A nanobody against the protease inhibitor Inh

The binder covers a surface of Inh, a protease inhibitor from Comamonadaceae, made mostly of beta strands and one short loop. Exposed hydrophobic side chains lie there beside charged and polar ones. All structures and outcomes here come from computation, and none from measurement.

Target: MIAKTRLTMLAACAILSVATSAVAQEQAWTGEQIKAAWVGKKVFGRSATGGLIDFHMRADGTATVATGNLVDSGTWRAIEAGYCATWKKIRAGEERCFKVVNRNGKVLVLNPDGAIGTEILNVVD

Starting nanobody: QVQLQESGGGLVQAGGSLRLSCAASGTPLSLRVIGWYRQAPGKEREFVAAIFPNGLIVYADSVKGRFTISRDNAKNTVYLQMNSLKPEDTAVYYCAVWDFRGRDEPTDIYWGQGTQVTVSS

Folding the sequences together gives this model.
Amino acid sequence: MIAKTRLTMLAACAILSVATSAVAQEQAWTGEQIKAAWVGKKVFGRSATGGLIDFHMRADGTATVATGNLVDSGTWRAIEAGYCATWKKIRAGEERCFKVVNRNGKVLVLNPDGAIGTEILNVVD
Amino acid sequence: QVQLQESGGGLVQAGGSLRLSCAASGTPLSLRVIGWYRQAPGKEREFVAAIFPNGLIVYADSVKGRFTISRDNAKNTVYLQMNSLKPEDTAVYYCAVWDFRGRDEPTDIYWGQGTQVTVSS
Repeated sequence: MIAKTRLTMLAACAILSVATSAVAQEQAWTGEQIKAAWVGKKVFGRSATGGLIDFHMRADGTATVATGNLVDSGTWRAIEAGYCATWKKIRAGEERCFKVVNRNGKVLVLNPDGAIGTEILNVVD
Repeated sequence: QVQLQESGGGLVQAGGSLRLSCAASGTPLSLRVIGWYRQAPGKEREFVAAIFPNGLIVYADSVKGRFTISRDNAKNTVYLQMNSLKPEDTAVYYCAVWDFRGRDEPTDIYWGQGTQVTVSS
């Protein structure tokens, strides 16, 4: 089977489906993509335990999260392929880093072990 | 300043139906995420359903297909139609509104007082 084309798009390159890009293969969002999509907005998701969760990442590196059972605050930082967050209550302040991927038309936040931690449902200004 | 008042709870036999209402003041529901949570004795408060300003509706897996959330913006009221009720649905049901008025403001969640639903076997 051909390496699914390649495809493209593409001023200096010639693969088709190829290009792939983003597209047929699951790629983690960069920290810059996460900043562009989520900073300054309320991000709503469904947690692995089934609850509605919202979080707000601020440009100054602070963050809040609310789940109905818990409201928390902390800090966050972008990394090359994901982000890390540290909460005052959640995980007793232990920093945890996540990847963000597109999978089957959904945006998913993955735990460090690769399990789905949160499905993003909506982003509200 | 946001206030929420639930009504419509009560005692019902398994298989029956109830309709909960939540009237809001202090914020237009058309601009908010609003929903229902419930808390059974000895358990954590758990998510039931929510409706977003853009019309997106989300349900907990345990109620999908049996419960329906809806909103009447003119009355500033959200509803939860609960059909095919089970004893496991017994809980205090709370209306909740996410207030995120400023871009850089933390989200606050406002809660109603709750309404008891008891499903007998």

Numbering is sequential along each chain, with no antibody scheme. Mutations are always in the binder, and each variant is made from the working design, the best so far.

1. F100W and E105Y change CDR3, where F100 packs on the target's K42, F44 and V124, and the backbone of E105 hydrogen-bonds to that K42. The complex is predicted to be looser than with the starting design. No reliable pose emerges. Two larger aromatic side chains may crowd the interface, though neither is tested alone.

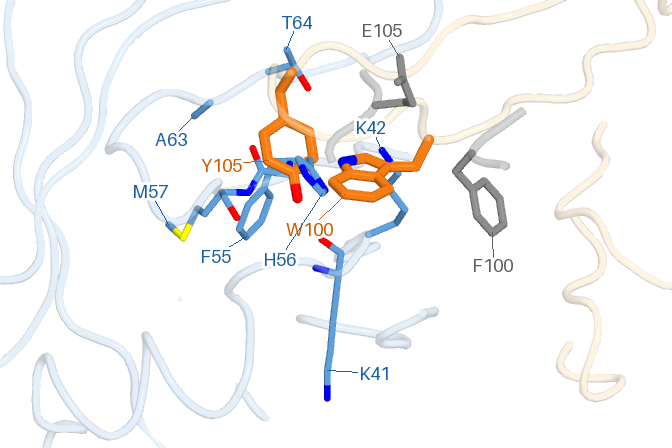
F100W and E105Y laid onto the earlier pose, with old side chains gray, new ones orange and target residues, including K42, H56 and T64, blue. Only one of the repeated predictions is pictured each time, with dashes for its possible hydrogen bonds; the text counts only contacts that most of the models share.

2. F52N, D104S and E105L come together. F52, in CDR2, rests on the target's F44 and N122, while the backbones of D104 and E105 bond to the target's R58 and K42, respectively. Next to the working design, this variant is predicted to bind far worse. Its placement is uncertain. Losing the ring against target F44 is a plausible cause.

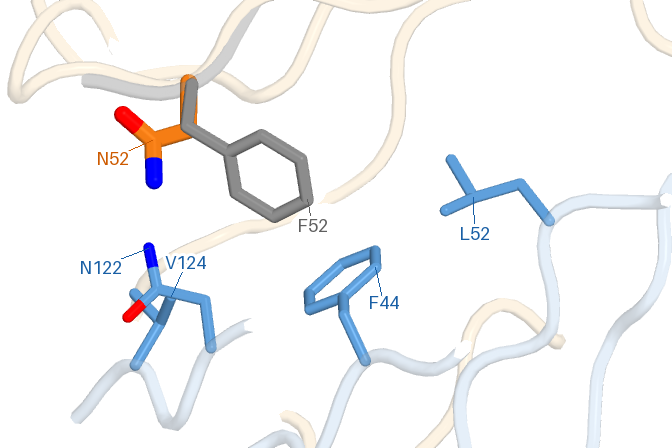
F52N laid onto the earlier pose, near target F44, L52, N122 and V124.

3. E105G and T107F replace the glutamate whose backbone bonds to target K42 and a threonine that hydrogen-bonds to target K42 and D54. The pair leaves the modelled hold on the target looser. There is no dependable pose to inspect, but phenylalanine cannot supply the threonine's hydroxyl bonds, and glycine may make CDR3 floppier.

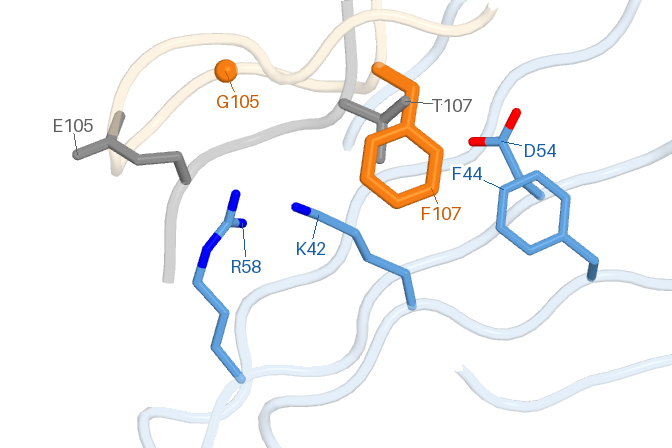
T107F and E105G with target K42, F44, D54 and R58.

4. F100L and E105D shrink the residue lying on target K42, F44 and V124 and the one bonded through its backbone to target K42. The predicted interaction is strengthened, and this becomes the working design. L100 packs only on target V124, and D105 just grazes target K42, R58, T64 and V71. The binder's T107 gains packing on target V71 but loses its bonds to K42 and D54, and the binder's Y37 loses its bond to the backbone of target L52. These contacts do not explain the gain; perhaps smaller side chains let CDR3 settle more easily.

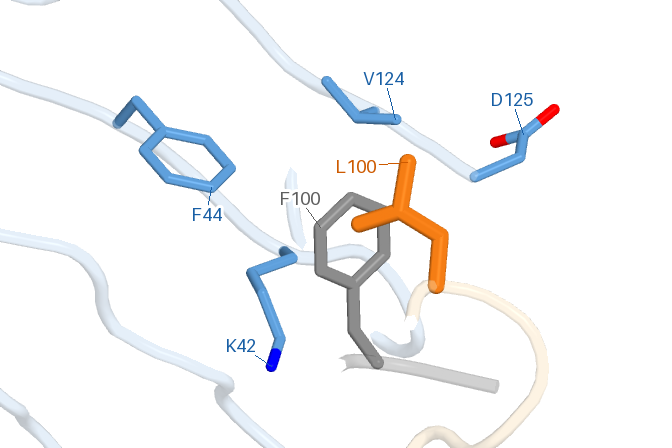
F100L with target K42, F44, V124 and D125.

5. L56H, Y59D and T107R are combined. In CDR2, L56 packs on target L121 and N122, and the backbone of Y59 bonds to target R46; T107 sits against target V71. The variant is dropped, as it is expected to bind worse. The new histidine only brushes the leucine's partners, D59 keeps the backbone bond, and R107 finds no lasting contact. Lost packing at two sites probably accounts for the decline.

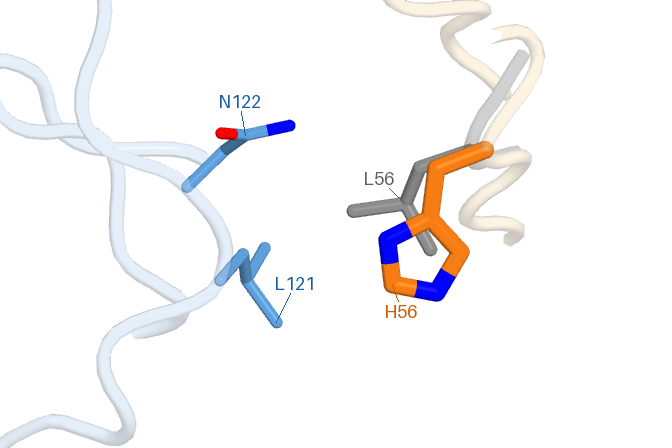
L56H with target L121 and N122.

6. F52P and L56A alter two CDR2 residues, the first lying on target F44 and N122, the second on target L121 and N122. With both in place, the binder is predicted to bind far more loosely. It cannot be placed with confidence. The pair removes much hydrophobic surface, and proline may also distort the loop.

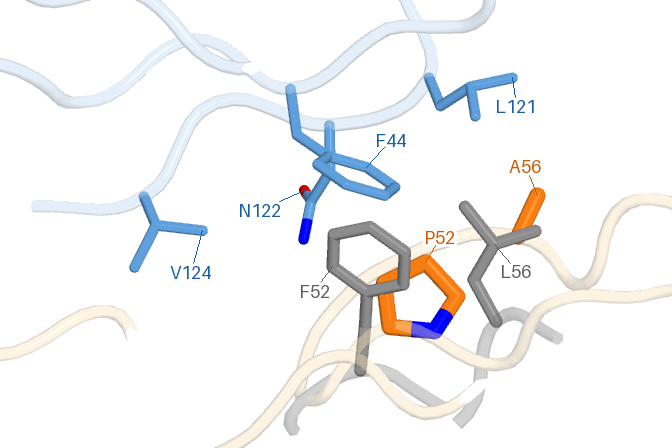
F52P and L56A with target F44, L121, N122 and V124.

7. D104S and D105S remove two CDR3 charges. D104 bonds to target R58 through its backbone, and D105 lightly touches target K42, R58, T64 and V71. The computed complex is likely no different in strength, and the working design stays. S104 keeps the backbone bond, and S105 remains at the margin. Neither carboxylate seems essential at this stage, which also makes D104S an unlikely culprit in variant 2.

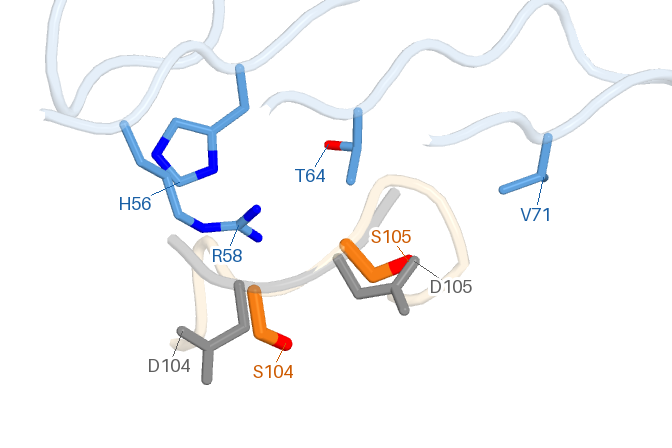
D104S and D105S with target H56, R58, T64 and V71.

8. V33E and D104Y change a CDR1 valine that packs on target F44 and the aspartate whose backbone bonds to target R58. Against the working design, predicted binding is far worse. No trustworthy pose results. A charge pressed against target F44 would be costly, although the bulky tyrosine may contribute.

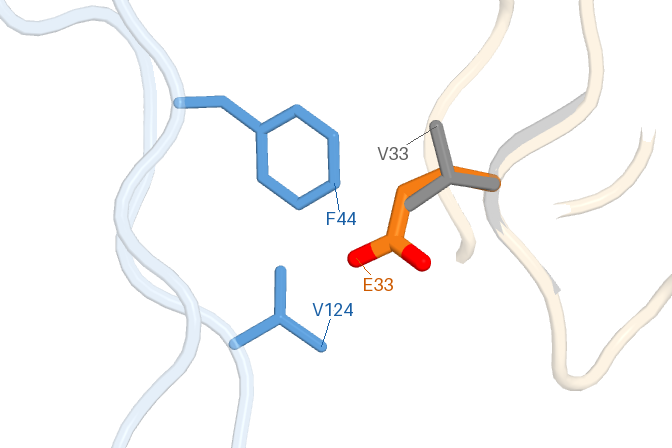
V33E laid onto the earlier pose, beside target F44 and V124.

9. F52Y adds a hydroxyl to the ring on target F44 and N122, and L100A trims the leucine on target V124. Together they leave the predicted hold far looser. The binder has no well-defined position. The hydroxyl may not fit, or alanine may leave the hydrophobic patch uncovered.

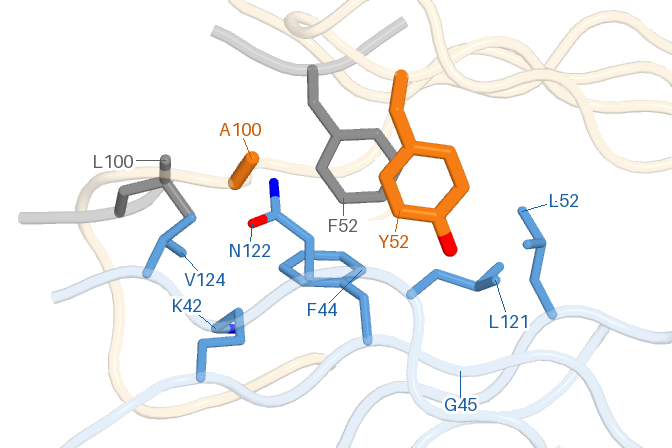
F52Y and L100A with target residues including F44, N122 and V124.

10. V58P and P106S replace a CDR2 valine on target L121 and a CDR3 proline on target T64, V65 and A66. The modelled interaction is greatly weakened, and the pose is unresolved. Both changes affect backbone shape as well as packing, so either loop could be disturbed.

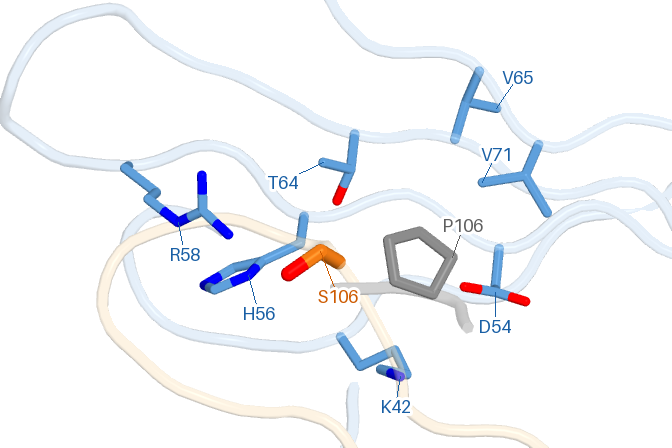
P106S laid onto the earlier pose, near target residues including T64, V65 and V71.

11. V58D, W98Y and D105E are next. V58 packs on target L121, W98 in CDR3 covers target F44 and L52 and bonds to D54, and D105 has only glancing contacts. This variant is set aside, with weaker predicted binding. Yet D58 still touches target L121 and adds a salt bridge to target R46. Y98 keeps its packing partners and bonds to the backbone of target L52 instead of D54, and E105 regains its backbone bond to target K42. Elsewhere, framework F47 gains packing and L100 a backbone bond, while framework R45 loses its bond to target N69 and T107 leaves target V71. The contacts give no clear cause, though a smaller ring and a charge beside target L121 may outweigh the additions.

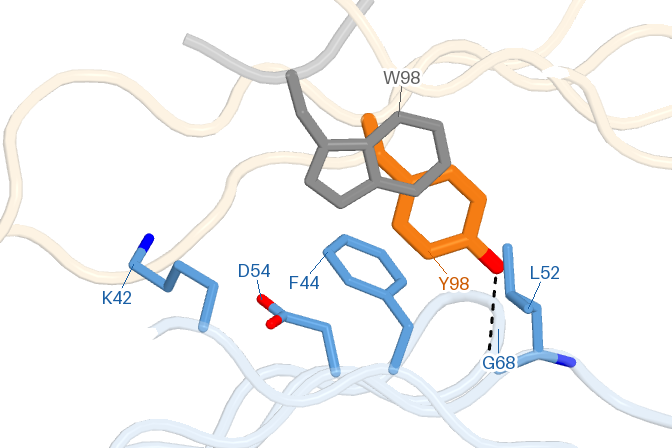
W98Y with target K42, F44, L52, D54 and G68.

12. F52T and Y59D change the ring on target F44 and N122 and the tyrosine whose backbone bonds to target R46. The binder is now expected to bind far more loosely. No convincing pose is found. D59 keeps its backbone bond in variant 5, so suspicion falls more on the loss of F52.

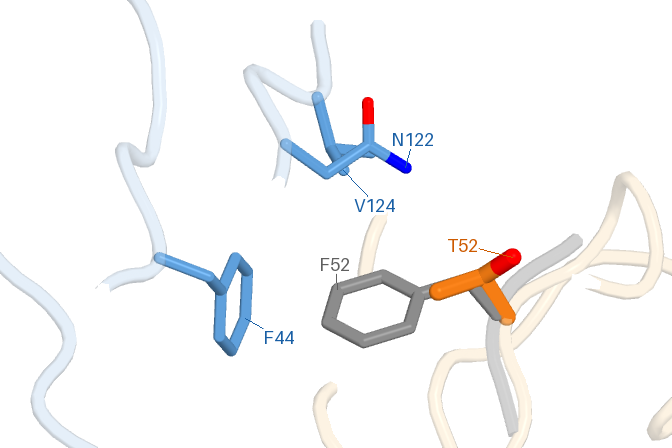
F52T laid onto the earlier pose, near target F44, N122 and V124.

13. I34T, R103H and D108T span CDR1 and CDR3. I34 and D108 have no persistent target contact, while R103 packs on and hydrogen-bonds to target G40 and H56. The complex is predicted to be tighter, and all three mutations enter the working design. None of the new residues touches the target consistently. Instead, the binder's D105 gains salt bridges to target K42 and R58 and a hydrogen bond to H56, while T107 leaves target V71. The benefit seems indirect, perhaps from CDR3 shifting its aspartate toward the basic residues.

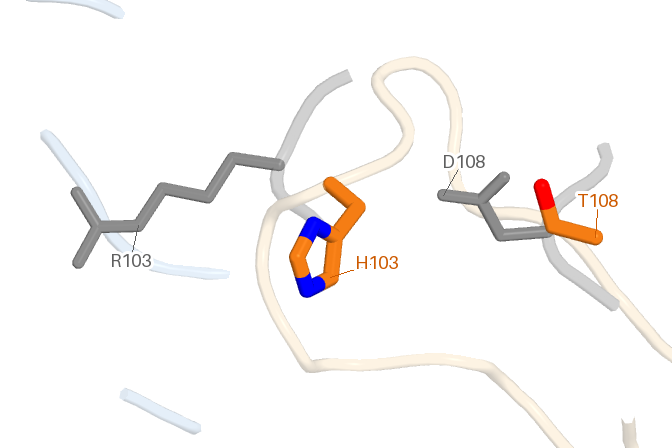
R103H and D108T, with the old binder laid onto the new pose and no target residue close enough to draw.

14. V33Y and T107Q enlarge the valine on target F44 and the threonine, which in the current model again bonds to target K42 and D54. Compared with the working design, the variant is computed to bind far worse. Its pose is in doubt. Either site may lack room for a larger side chain.

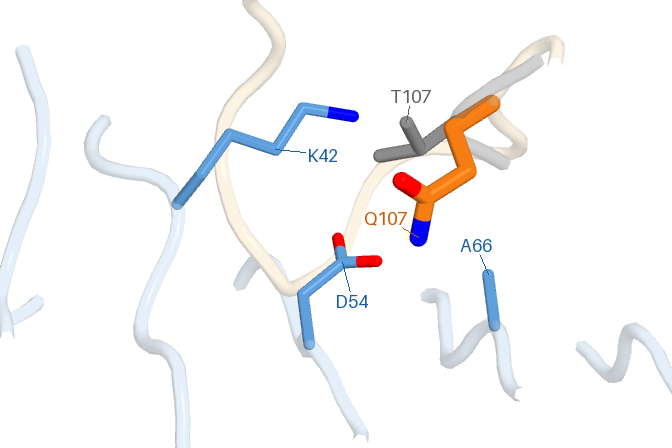
T107Q laid onto the earlier pose, with target K42, D54 and A66.

15. R32N changes a CDR1 residue with no stable target contact, and L56K changes the leucine on target L121. They leave the predicted hold tighter, and both are carried forward. N32 stays off the target. K56 retains the packing on target L121 and adds a hydrogen bond to its backbone, although the binder's D105 loses its salt bridge to target K42. Lysine plausibly suits this spot by offering both a hydrocarbon stem and a polar tip, but R32N may share the credit.

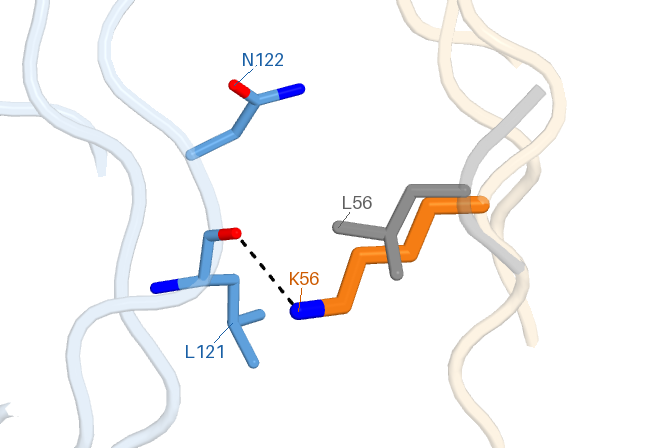
L56K with target L121 and N122.

16. V33A and Y59F trim the valine on target F44 and remove the hydroxyl from the tyrosine whose backbone bonds to target R46. The predicted interaction is weakened, so the working design stands. F59 keeps the backbone bond, whereas A33 no longer holds contact with the target. That lost packing is the likelier reason.

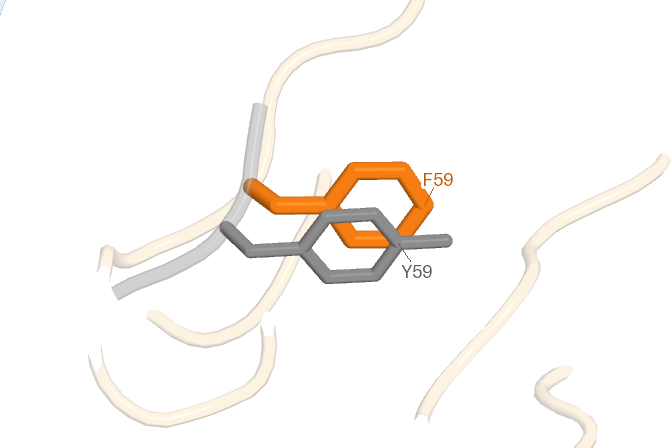
Y59F, with no target residue close enough to draw.

The best design overall is variant 15, carrying R32N, I34T, L56K, F100L, R103H, E105D and D108T. It has a confidently modelled interface and is predicted to bind far better than the start.

Final nanobody: QVQLQESGGGLVQAGGSLRLSCAASGTPLSLNVTGWYRQAPGKEREFVAAIFPNGKIVYADSVKGRFTISRDNAKNTVYLQMNSLKPEDTAVYYCAVWDLRGHDDPTTIYWGQGTQVTVSS

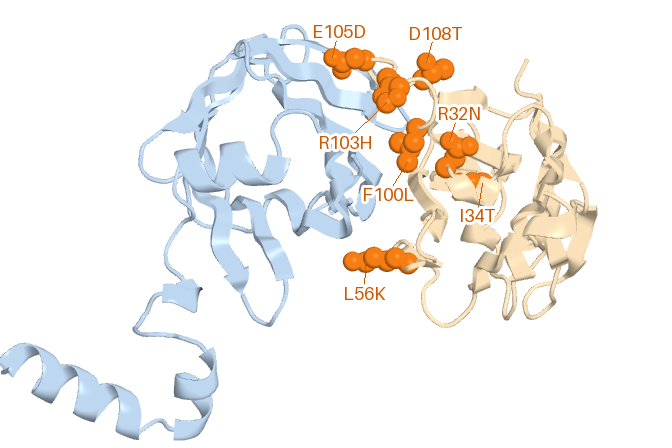
The whole final complex, with the target pale blue, the binder pale orange and side chains that differ from the start as orange spheres.

The predictions favor hydrophobic cover around the target's F44, supplied by the binder's V33, F52, W98 and L100, with framework F47 on target L52. Every variant replacing V33 or F52 fares worse, though always alongside other mutations. At target L121, they favor the binder's V58 together with K56, which can both pack and reach the backbone. The binder's Y59 bonds to target R46 through its backbone, and framework D61 adds a salt bridge there. Framework Y37, R45 and W111 meet the target's G68–N69 loop.

On the polar side, the predictions favor compact CDR3 residues: D105 facing target H56, R58 and T64, P106 on target T64 and V71, and the hydroxyl of T107 bonding to target K42 and D54. Binder positions 32, 34, 103 and 108 accept polar replacements that make no steady contact. With the caution that no mutation is tested alone, the models argue against charge or a change of size at binder position 33, loss of phenylalanine at 52, new prolines in CDR2, and bulky side chains at 105 or 107.